# Editing a minibinder against a CBS domain-containing protein

The target was a CBS domain-containing protein from Gammaproteobacteria.

Target sequence: MITVKELMRDNVYSLRPTDTVLDARRLMVEKQIRHIPIVDIHNKFLGLITKHDILALSVSTLSDIDAVERAEIESTILLSEVMKTNVVVAELDTNLLTAGHFLLAQGHGCLPVFDGEHLCGILTESDFVRLAVYLLEKMTHTETDSHH

Starting binder sequence: ENISASAKPEKEGDKYTVIVTLTIDGRPSEDTVEVVPYDDSAPVLVYQNINGRSIFAKLKNGEVTAWIR

Folding the sequences together gives this model.
Amino acid sequence: MITVKELMRDNVYSLRPTDTVLDARRLMVEKQIRHIPIVDIHNKFLGLITKHDILALSVSTLSDIDAVERAEIESTILLSEVMKTNVVVAELDTNLLTAGHFLLAQGHGCLPVFDGEHLCGILTESDFVRLAVYLLEKMTHTETDSHH
Amino acid sequence: ENISASAKPEKEGDKYTVIVTLTIDGRPSEDTVEVVPYDDSAPVLVYQNINGRSIFAKLKNGEVTAWIR
């Protein structure tokens, strides 16, 4: 496995800039994801919203209200108003080691993946955790089988 | 509509600030992203949305180019 294409998730769940913060929160819970690309009607990338961004919004503006009031307020906040629009991204052939270093350094936890100008996947820190577990299992199995 | 994009890097230590400028009819708008490349030869691709326009910039070996989607 040497490139981003090998590790990325290509079944991307996305939302529109006219969707709301509530829509993003619901999708994150339903699909158990933390990073949602925001796209236009042609599936062109416009920005990114993360669970961290939504939580930060709740702490700074929505603290001390119940879940019903929070949902009502979040249903009025468009993703276009809060999405991050300046992000580091990856290409399909980006070296996986290079991508790993970007994730470690950037603090976003996510790299949208492009084929030319087309969004085709997403690579996250959890994908690297999955890879690390797989490799550790292989090393343990190989060591056990080799018998000293 | 007369539209163009350009970018320039600013380096401080290991960090680059990639400054992207979108010019529409002679009126510039800019935004930045900060990156720490793994090494200078590893390309870094940056996406920015400025005034509803999608702009890509690529930083490699301390040089940056930009283009509009």

All structures and binding changes described here are computed predictions, not measurements.

## Y38→E and L45→K

For binding to the target, Y38→E with L45→K was predicted to be very harmful. In the starting binder, the loop residue Y38 rested against target L97 and H101. Binder L45, on strand 4, made a backbone hydrogen bond with target V89 and lay against V89 and E91.

With both positions charged, the binder could not be placed reliably on the target. Glutamate may have been a poor substitute for a ring beside a leucine, but this design could not separate the two edits.

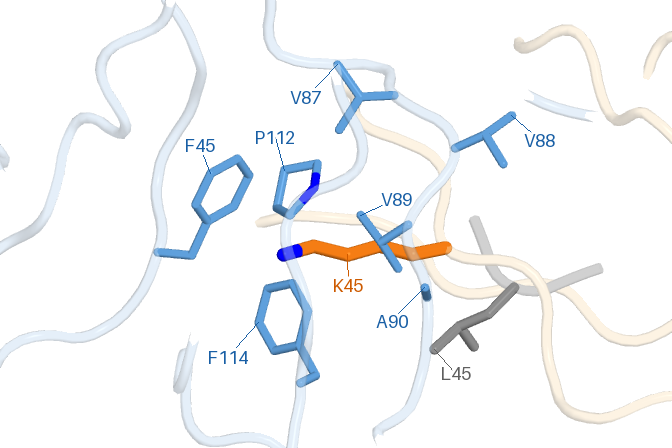
L45→K laid onto the earlier design's pose, with the old side chain gray, the new one orange and target residues, including V87, V89 and F114, blue. Each close-up shows one of several predicted models, with close polar atoms joined by dashes; the text counts only contacts that most of the models share.

## V44→H and R69→Y

The variant with V44→H and R69→Y was a worse predicted binder than the best design so far, still the starting sequence. On binder strand 4, histidine touched target F102 as valine had. At the binder's C-terminus, tyrosine kept arginine's contacts with target K44 and E117 but lost its hydrogen bond to the backbone of target F45.

That bond, or the positive charge near E117, may have mattered. A more polar neighbor for F102 could also have contributed.

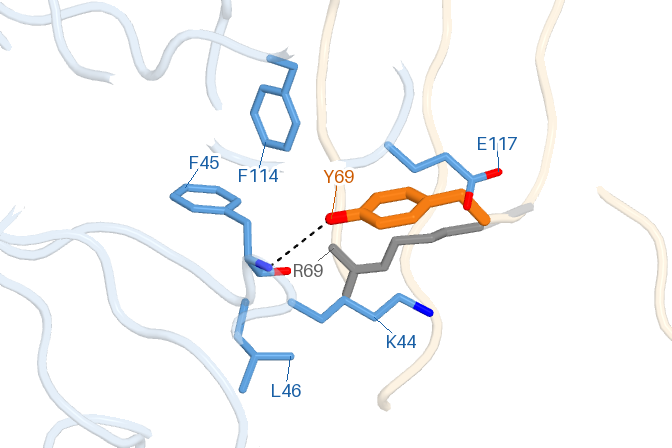
R69→Y with target K44, F45 and E117.

## L45→K

With L45→K alone, predicted binding deteriorated sharply versus the best design so far. No dependable bound arrangement emerged, so the lysine's contacts were unknown. In this sequence, replacing the leucine beside target V89 and E91 was enough to do great damage, which left the cost of the earlier Y38→E unresolved.

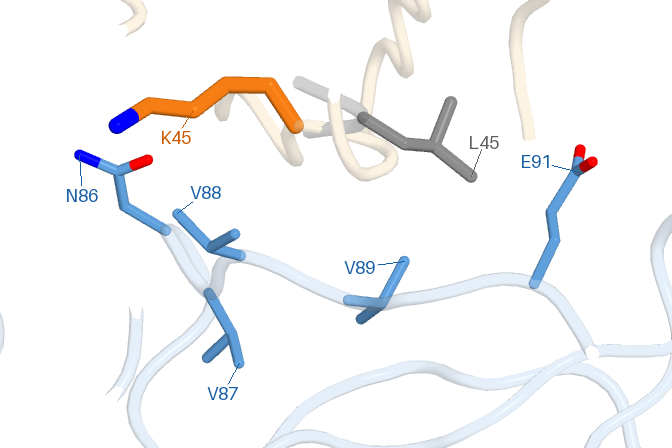
L45→K with target V87, V88, V89 and E91.

## V46→L and Y47→A

All told, the variant with V46→L and Y47→A was predicted to bind much more weakly. Binder Y47, on strand 4, had nestled against target F45, L46 and V87 and hydrogen-bonded to the backbone of the first two. Alanine kept the backbone pairing with target V87 and touched F45 and V89, but could not make those side-chain bonds. Binder R69 also lost its hold on target K44 and F45.

There were gains: the new leucine met target V88 more fully, binder V44 reached V88 too, and binder D31 and N49 formed new hydrogen bonds. These did not compensate, perhaps because the tyrosine was worth more.

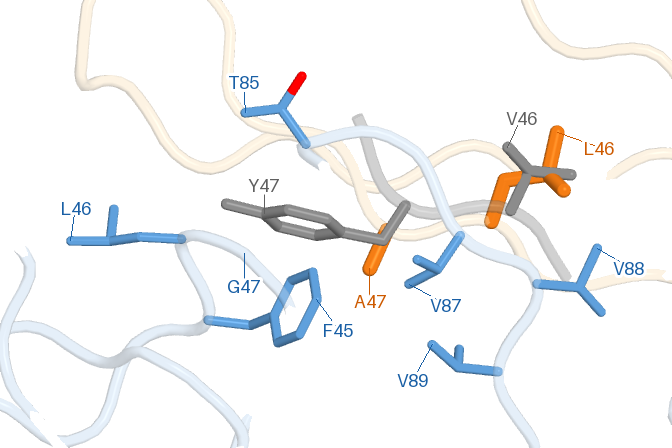
Y47→A and V46→L with target F45, L46, V87 and V88.

## Y47→R

From the prediction, it seemed that the Y47→R variant bound far less strongly than the best design so far. Its position on the target was too uncertain to read contacts from. Arginine is long and can donate hydrogen bonds, but a flexible, charged side chain probably suited the hydrophobic patch of target F45, L46 and V87 much less than tyrosine did.

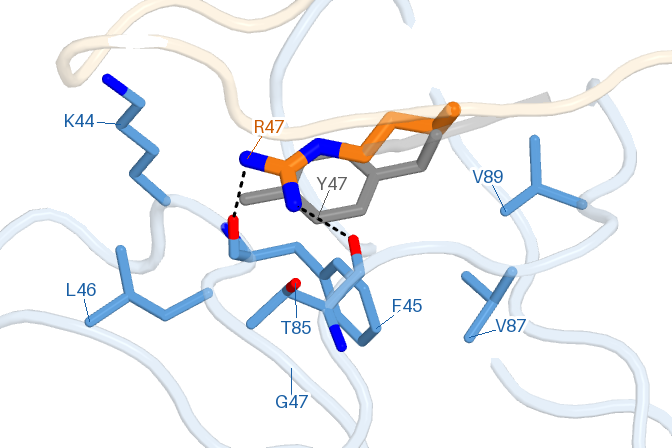
Y47→R with target K44, F45, L46 and V87.

## V36→L and Y47→N

Combining V36→L with Y47→N was very harmful to predicted binding. In a binder loop, V36 had only grazed target F102, A105 and Q106, and leucine settled against A105. Asparagine at binder position 47 kept the backbone bond with target V87, touched F45 and bonded to the backbone of T85.

However, the tyrosine's hydrogen bonds and its packing with target L46 and V87 were gone, and binder N49 lost its backbone pairing with target T85. Removing the tyrosine was the likelier cause, though this design did not isolate it.

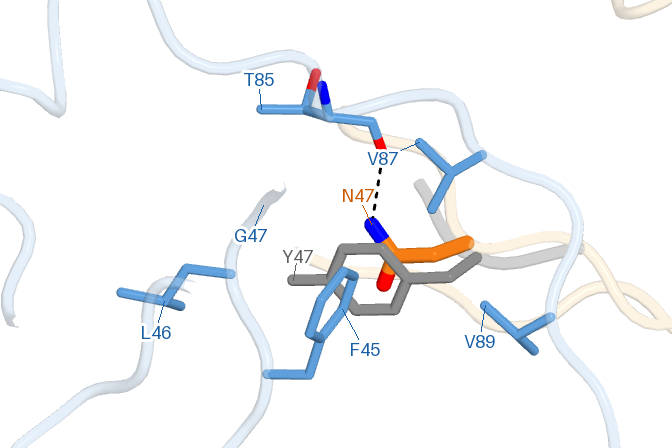
Y47→N with target F45, L46, T85 and V87.

## N49→A

The N49→A variant was about as good a predicted binder as the best design so far, and the edit was not carried forward. Both residues at this strand 4 position lay against target T85 and paired with its backbone. A bond between two backbones needs no particular side chain, which probably explained why alanine was tolerated.

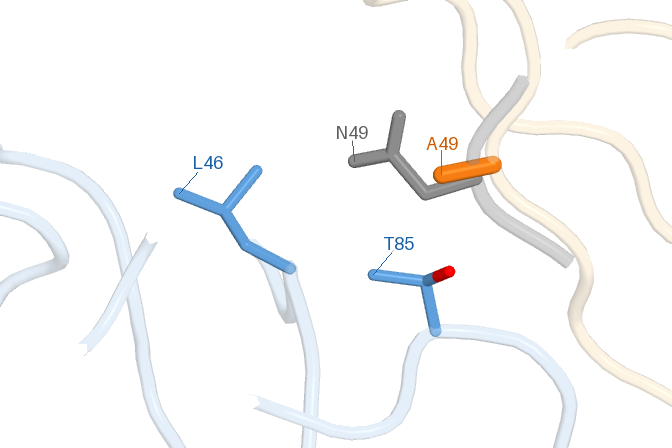
N49→A with target L46 and T85.

## Q48→E and F56→Y

With Q48→E and F56→Y, computed binding fell far below that of the best design so far. Binder Q48, on strand 4, had rested against target N86, while F56, on strand 5, had met target F114 and E117. The variant gave no trustworthy complex, so contacts could not show whether the new charge, the new hydroxyl or both were responsible.

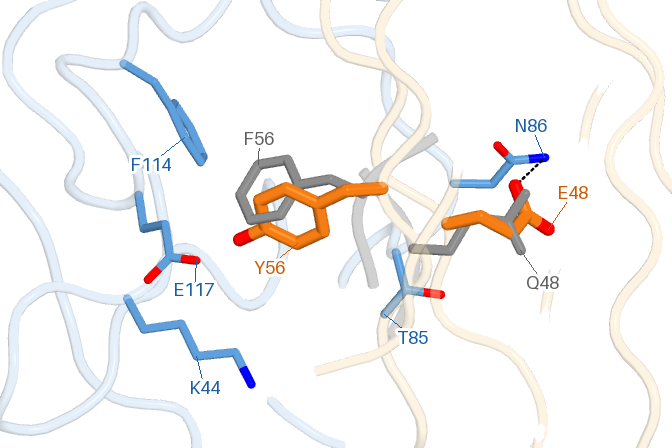
F56→Y and Q48→E with target N86, F114 and E117.

## F56→Y

Overall, the variant with F56→Y alone was expected to bind more weakly. Tyrosine stayed against target F114 but lost the contact with E117, and binder R69 lost its hydrogen bond to the backbone of target F45. The only chemical difference was a hydroxyl, suggesting that this spot had little tolerance for extra length or polarity. The drop was smaller than when Q48→E came with it, so the glutamate appeared to have added its own cost.

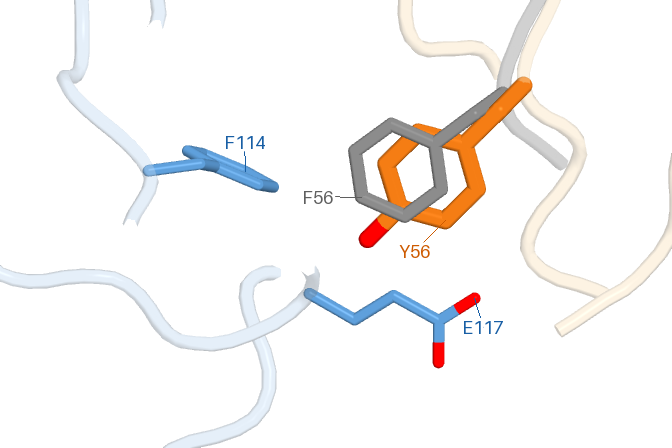
F56→Y with target F114 and E117.

## T32→S and L45→K

The variant with T32→S and L45→K appeared, in the prediction, to bind more strongly than the best design so far, and both edits were carried forward. Binder K45 kept leucine's backbone bond with target V89 and its contacts with V89 and E91. It added a salt bridge to target E91 and a hydrogen bond to the backbone of target G116, while binder K58 gave up its own salt bridge to E91.

Lysine can pack with its hydrocarbon stem and pair with an acid at its tip, yet L45→K alone had fared very badly. The difference was T32→S, on strand 3, where serine made the same backbone hydrogen bond to target N86 as threonine. The contacts did not explain this rescue, and serine was not tried alone, so the gain belonged to the pair.

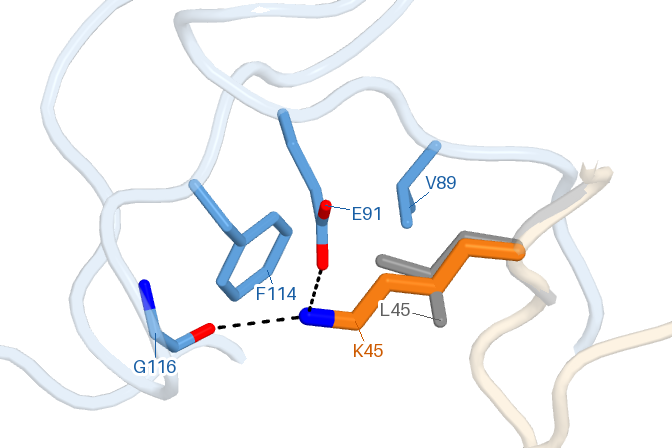
L45→K with target V89, E91, F114 and G116.

## A42→I and V46→T

For predicted binding, adding A42→I and V46→T to the updated design was very damaging. Binder A42, in a loop, had only brushed target T98, while V46, on strand 4, had sat against target V88. One edit added bulk and the other polarity, but with no reliable placement of the variant, this design could not tell their effects apart.

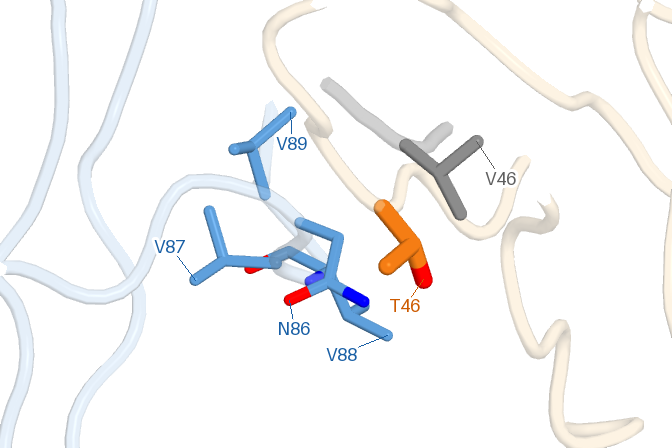
V46→T laid onto the earlier design's pose, with target N86, V87, V88 and V89.

## V36→I and V46→T

The variant with V36→I and V46→T was a far worse predicted binder than the best design so far. The two binder valines had made nonpolar contacts, V36 with target A105 and V46 with target V88. Again the bound arrangement was uncertain. Suspicion fell on V46→T, shared with the previous design, although neither pair isolated it.

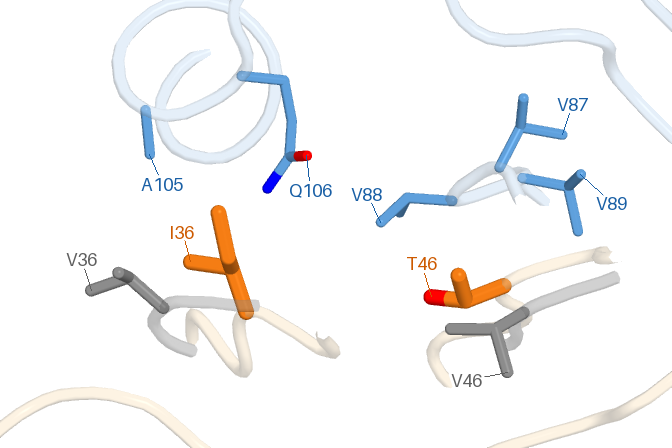
V46→T and V36→I laid onto the earlier design's pose, with target V88, A105 and Q106.

## V36→K and Y47→L

With V36→K and Y47→L, modelled binding dropped steeply versus the best design so far, and no convincing complex formed. Leucine was hydrophobic but lacked tyrosine's flat ring and the hydroxyl that could bond to the backbone of target F45. Lysine put a charge where valine had touched target A105. Either could have hurt, though the result matched the other replacements of binder Y47.

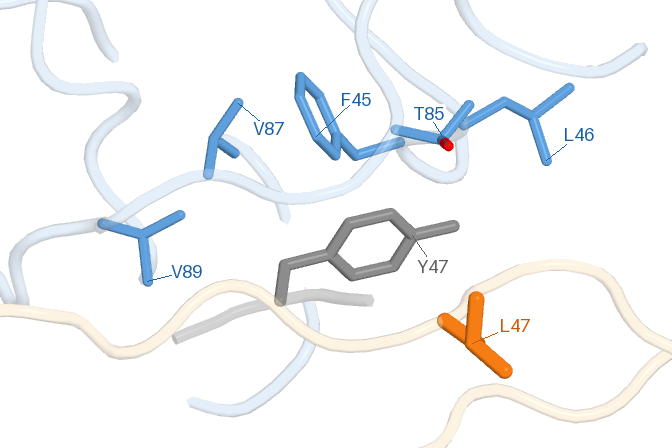
Y47→L laid onto the earlier design's pose, with target F45, L46 and V87.

## A42→I

On balance, the A42→I variant was predicted to bind about the same, and the edit was not kept. Like alanine, isoleucine only skimmed target T98, so its extra bulk apparently found nothing to fill. Binder V35 lost a contact with target V88 at no evident cost.

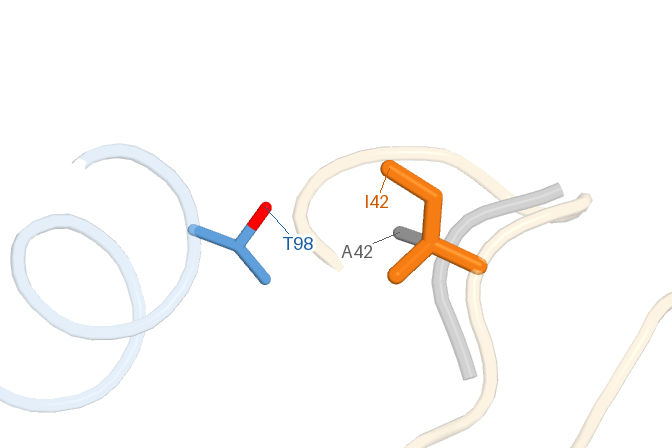
A42→I with target T98.

## V46→T

By the prediction, the variant with V46→T alone bound far less strongly than the best design so far, and its place on the target was unresolved. Threonine has nearly valine's shape but swaps a methyl for a hydroxyl, which was probably costly to bury against target V88. This edit was enough to account for both earlier pairs that contained it.

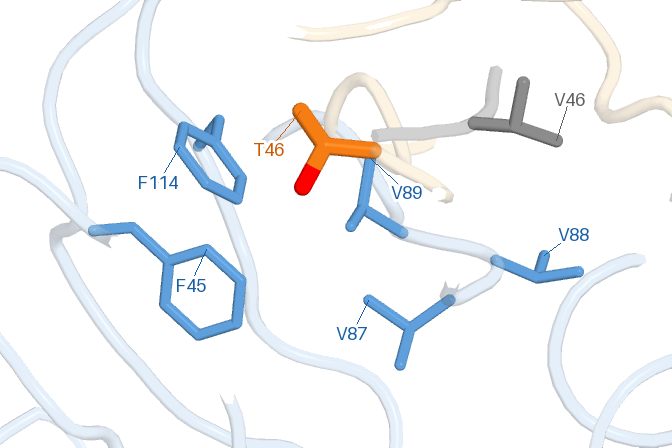
V46→T laid onto the earlier design's pose, with target V87, V88 and V89.

## F56→Y alongside S32 and K45

In the binder carrying S32 and K45, F56→Y was very harmful to predicted binding. Phenylalanine had still been lying against target F114 and E117, and the tyrosine variant could not be positioned with any certainty. The hydroxyl was thus unfavorable in both sequences, though contacts could not explain the larger penalty here.

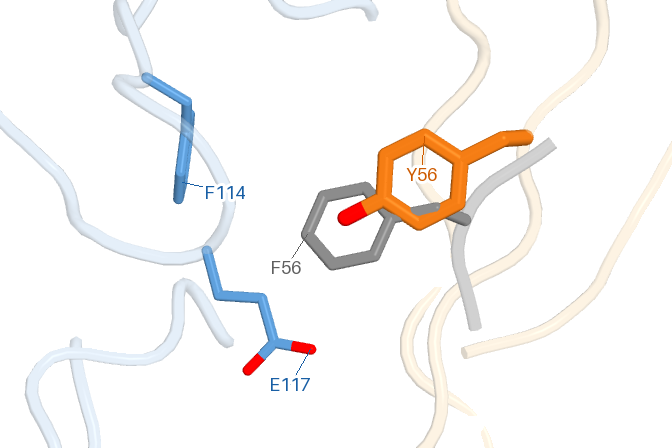
F56→Y with target F114 and E117.

## Q48→F

The Q48→F variant was a better predicted binder than the best design so far, and the edit was kept. Phenylalanine on strand 4 lay against target N86, as glutamine had. Binder N49 gained a hydrogen bond to the backbone of target L46, while binder V35 and V46 lost their packing with target V88.

The ring may have offered N86 a broader surface, or steadied the binder, since phenylalanine favors strands. The contacts alone did not settle which.

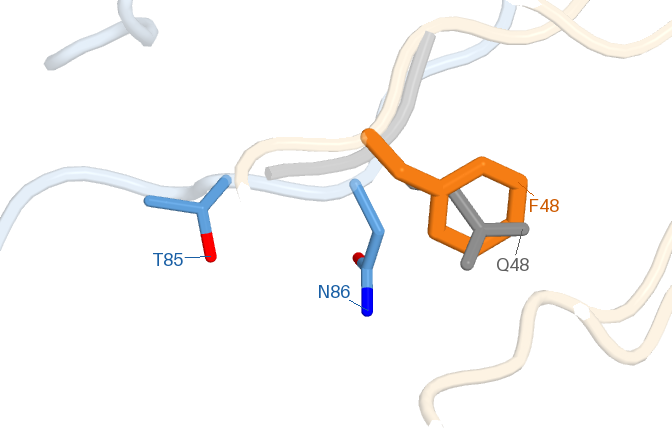
Q48→F with target T85 and N86.

## The final design: T32→S, L45→K and Q48→F

The best design overall carried T32→S, L45→K and Q48→F. It was predicted to bind far better than the start, with a confidently modelled interface.

Final binder sequence: ENISASAKPEKEGDKYTVIVTLTIDGRPSEDSVEVVPYDDSAPVKVYFNINGRSIFAKLKNGEVTAWIR

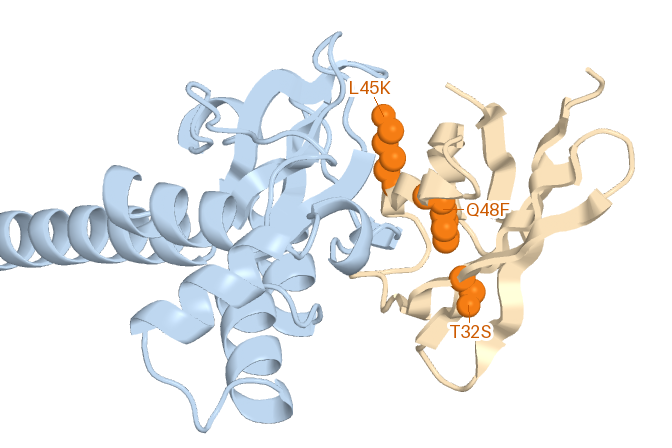
The whole final complex, with the target pale blue, the binder pale orange and the side chains that differ from the start as orange spheres.

## What this target wants from a binder

The predictions favored a binder whose strand 4 paired with the target's backbone, joining binder positions 45, 47 and 49 to target V89, V87 and T85. Along that strand, they favored tyrosine at 47 for its ring and hydroxyl, nonpolar valine at 46 and phenylalanine at 48, while 49 tolerated alanine. Lysine at 45 suited target E91, but was favored only together with serine at 32.

Around the strand, phenylalanine was preferred at binder position 56, against target F114 and E117. The best design also retained binder Y38 and V44 against the target's helical residues, and R69 near target F45 and E117, though none of these was edited alone.

The predictions argued against replacing binder Y47, adding a hydroxyl at 46 or 56 and, less directly, placing glutamate at 48. Extra bulk at 42 brought no predicted gain.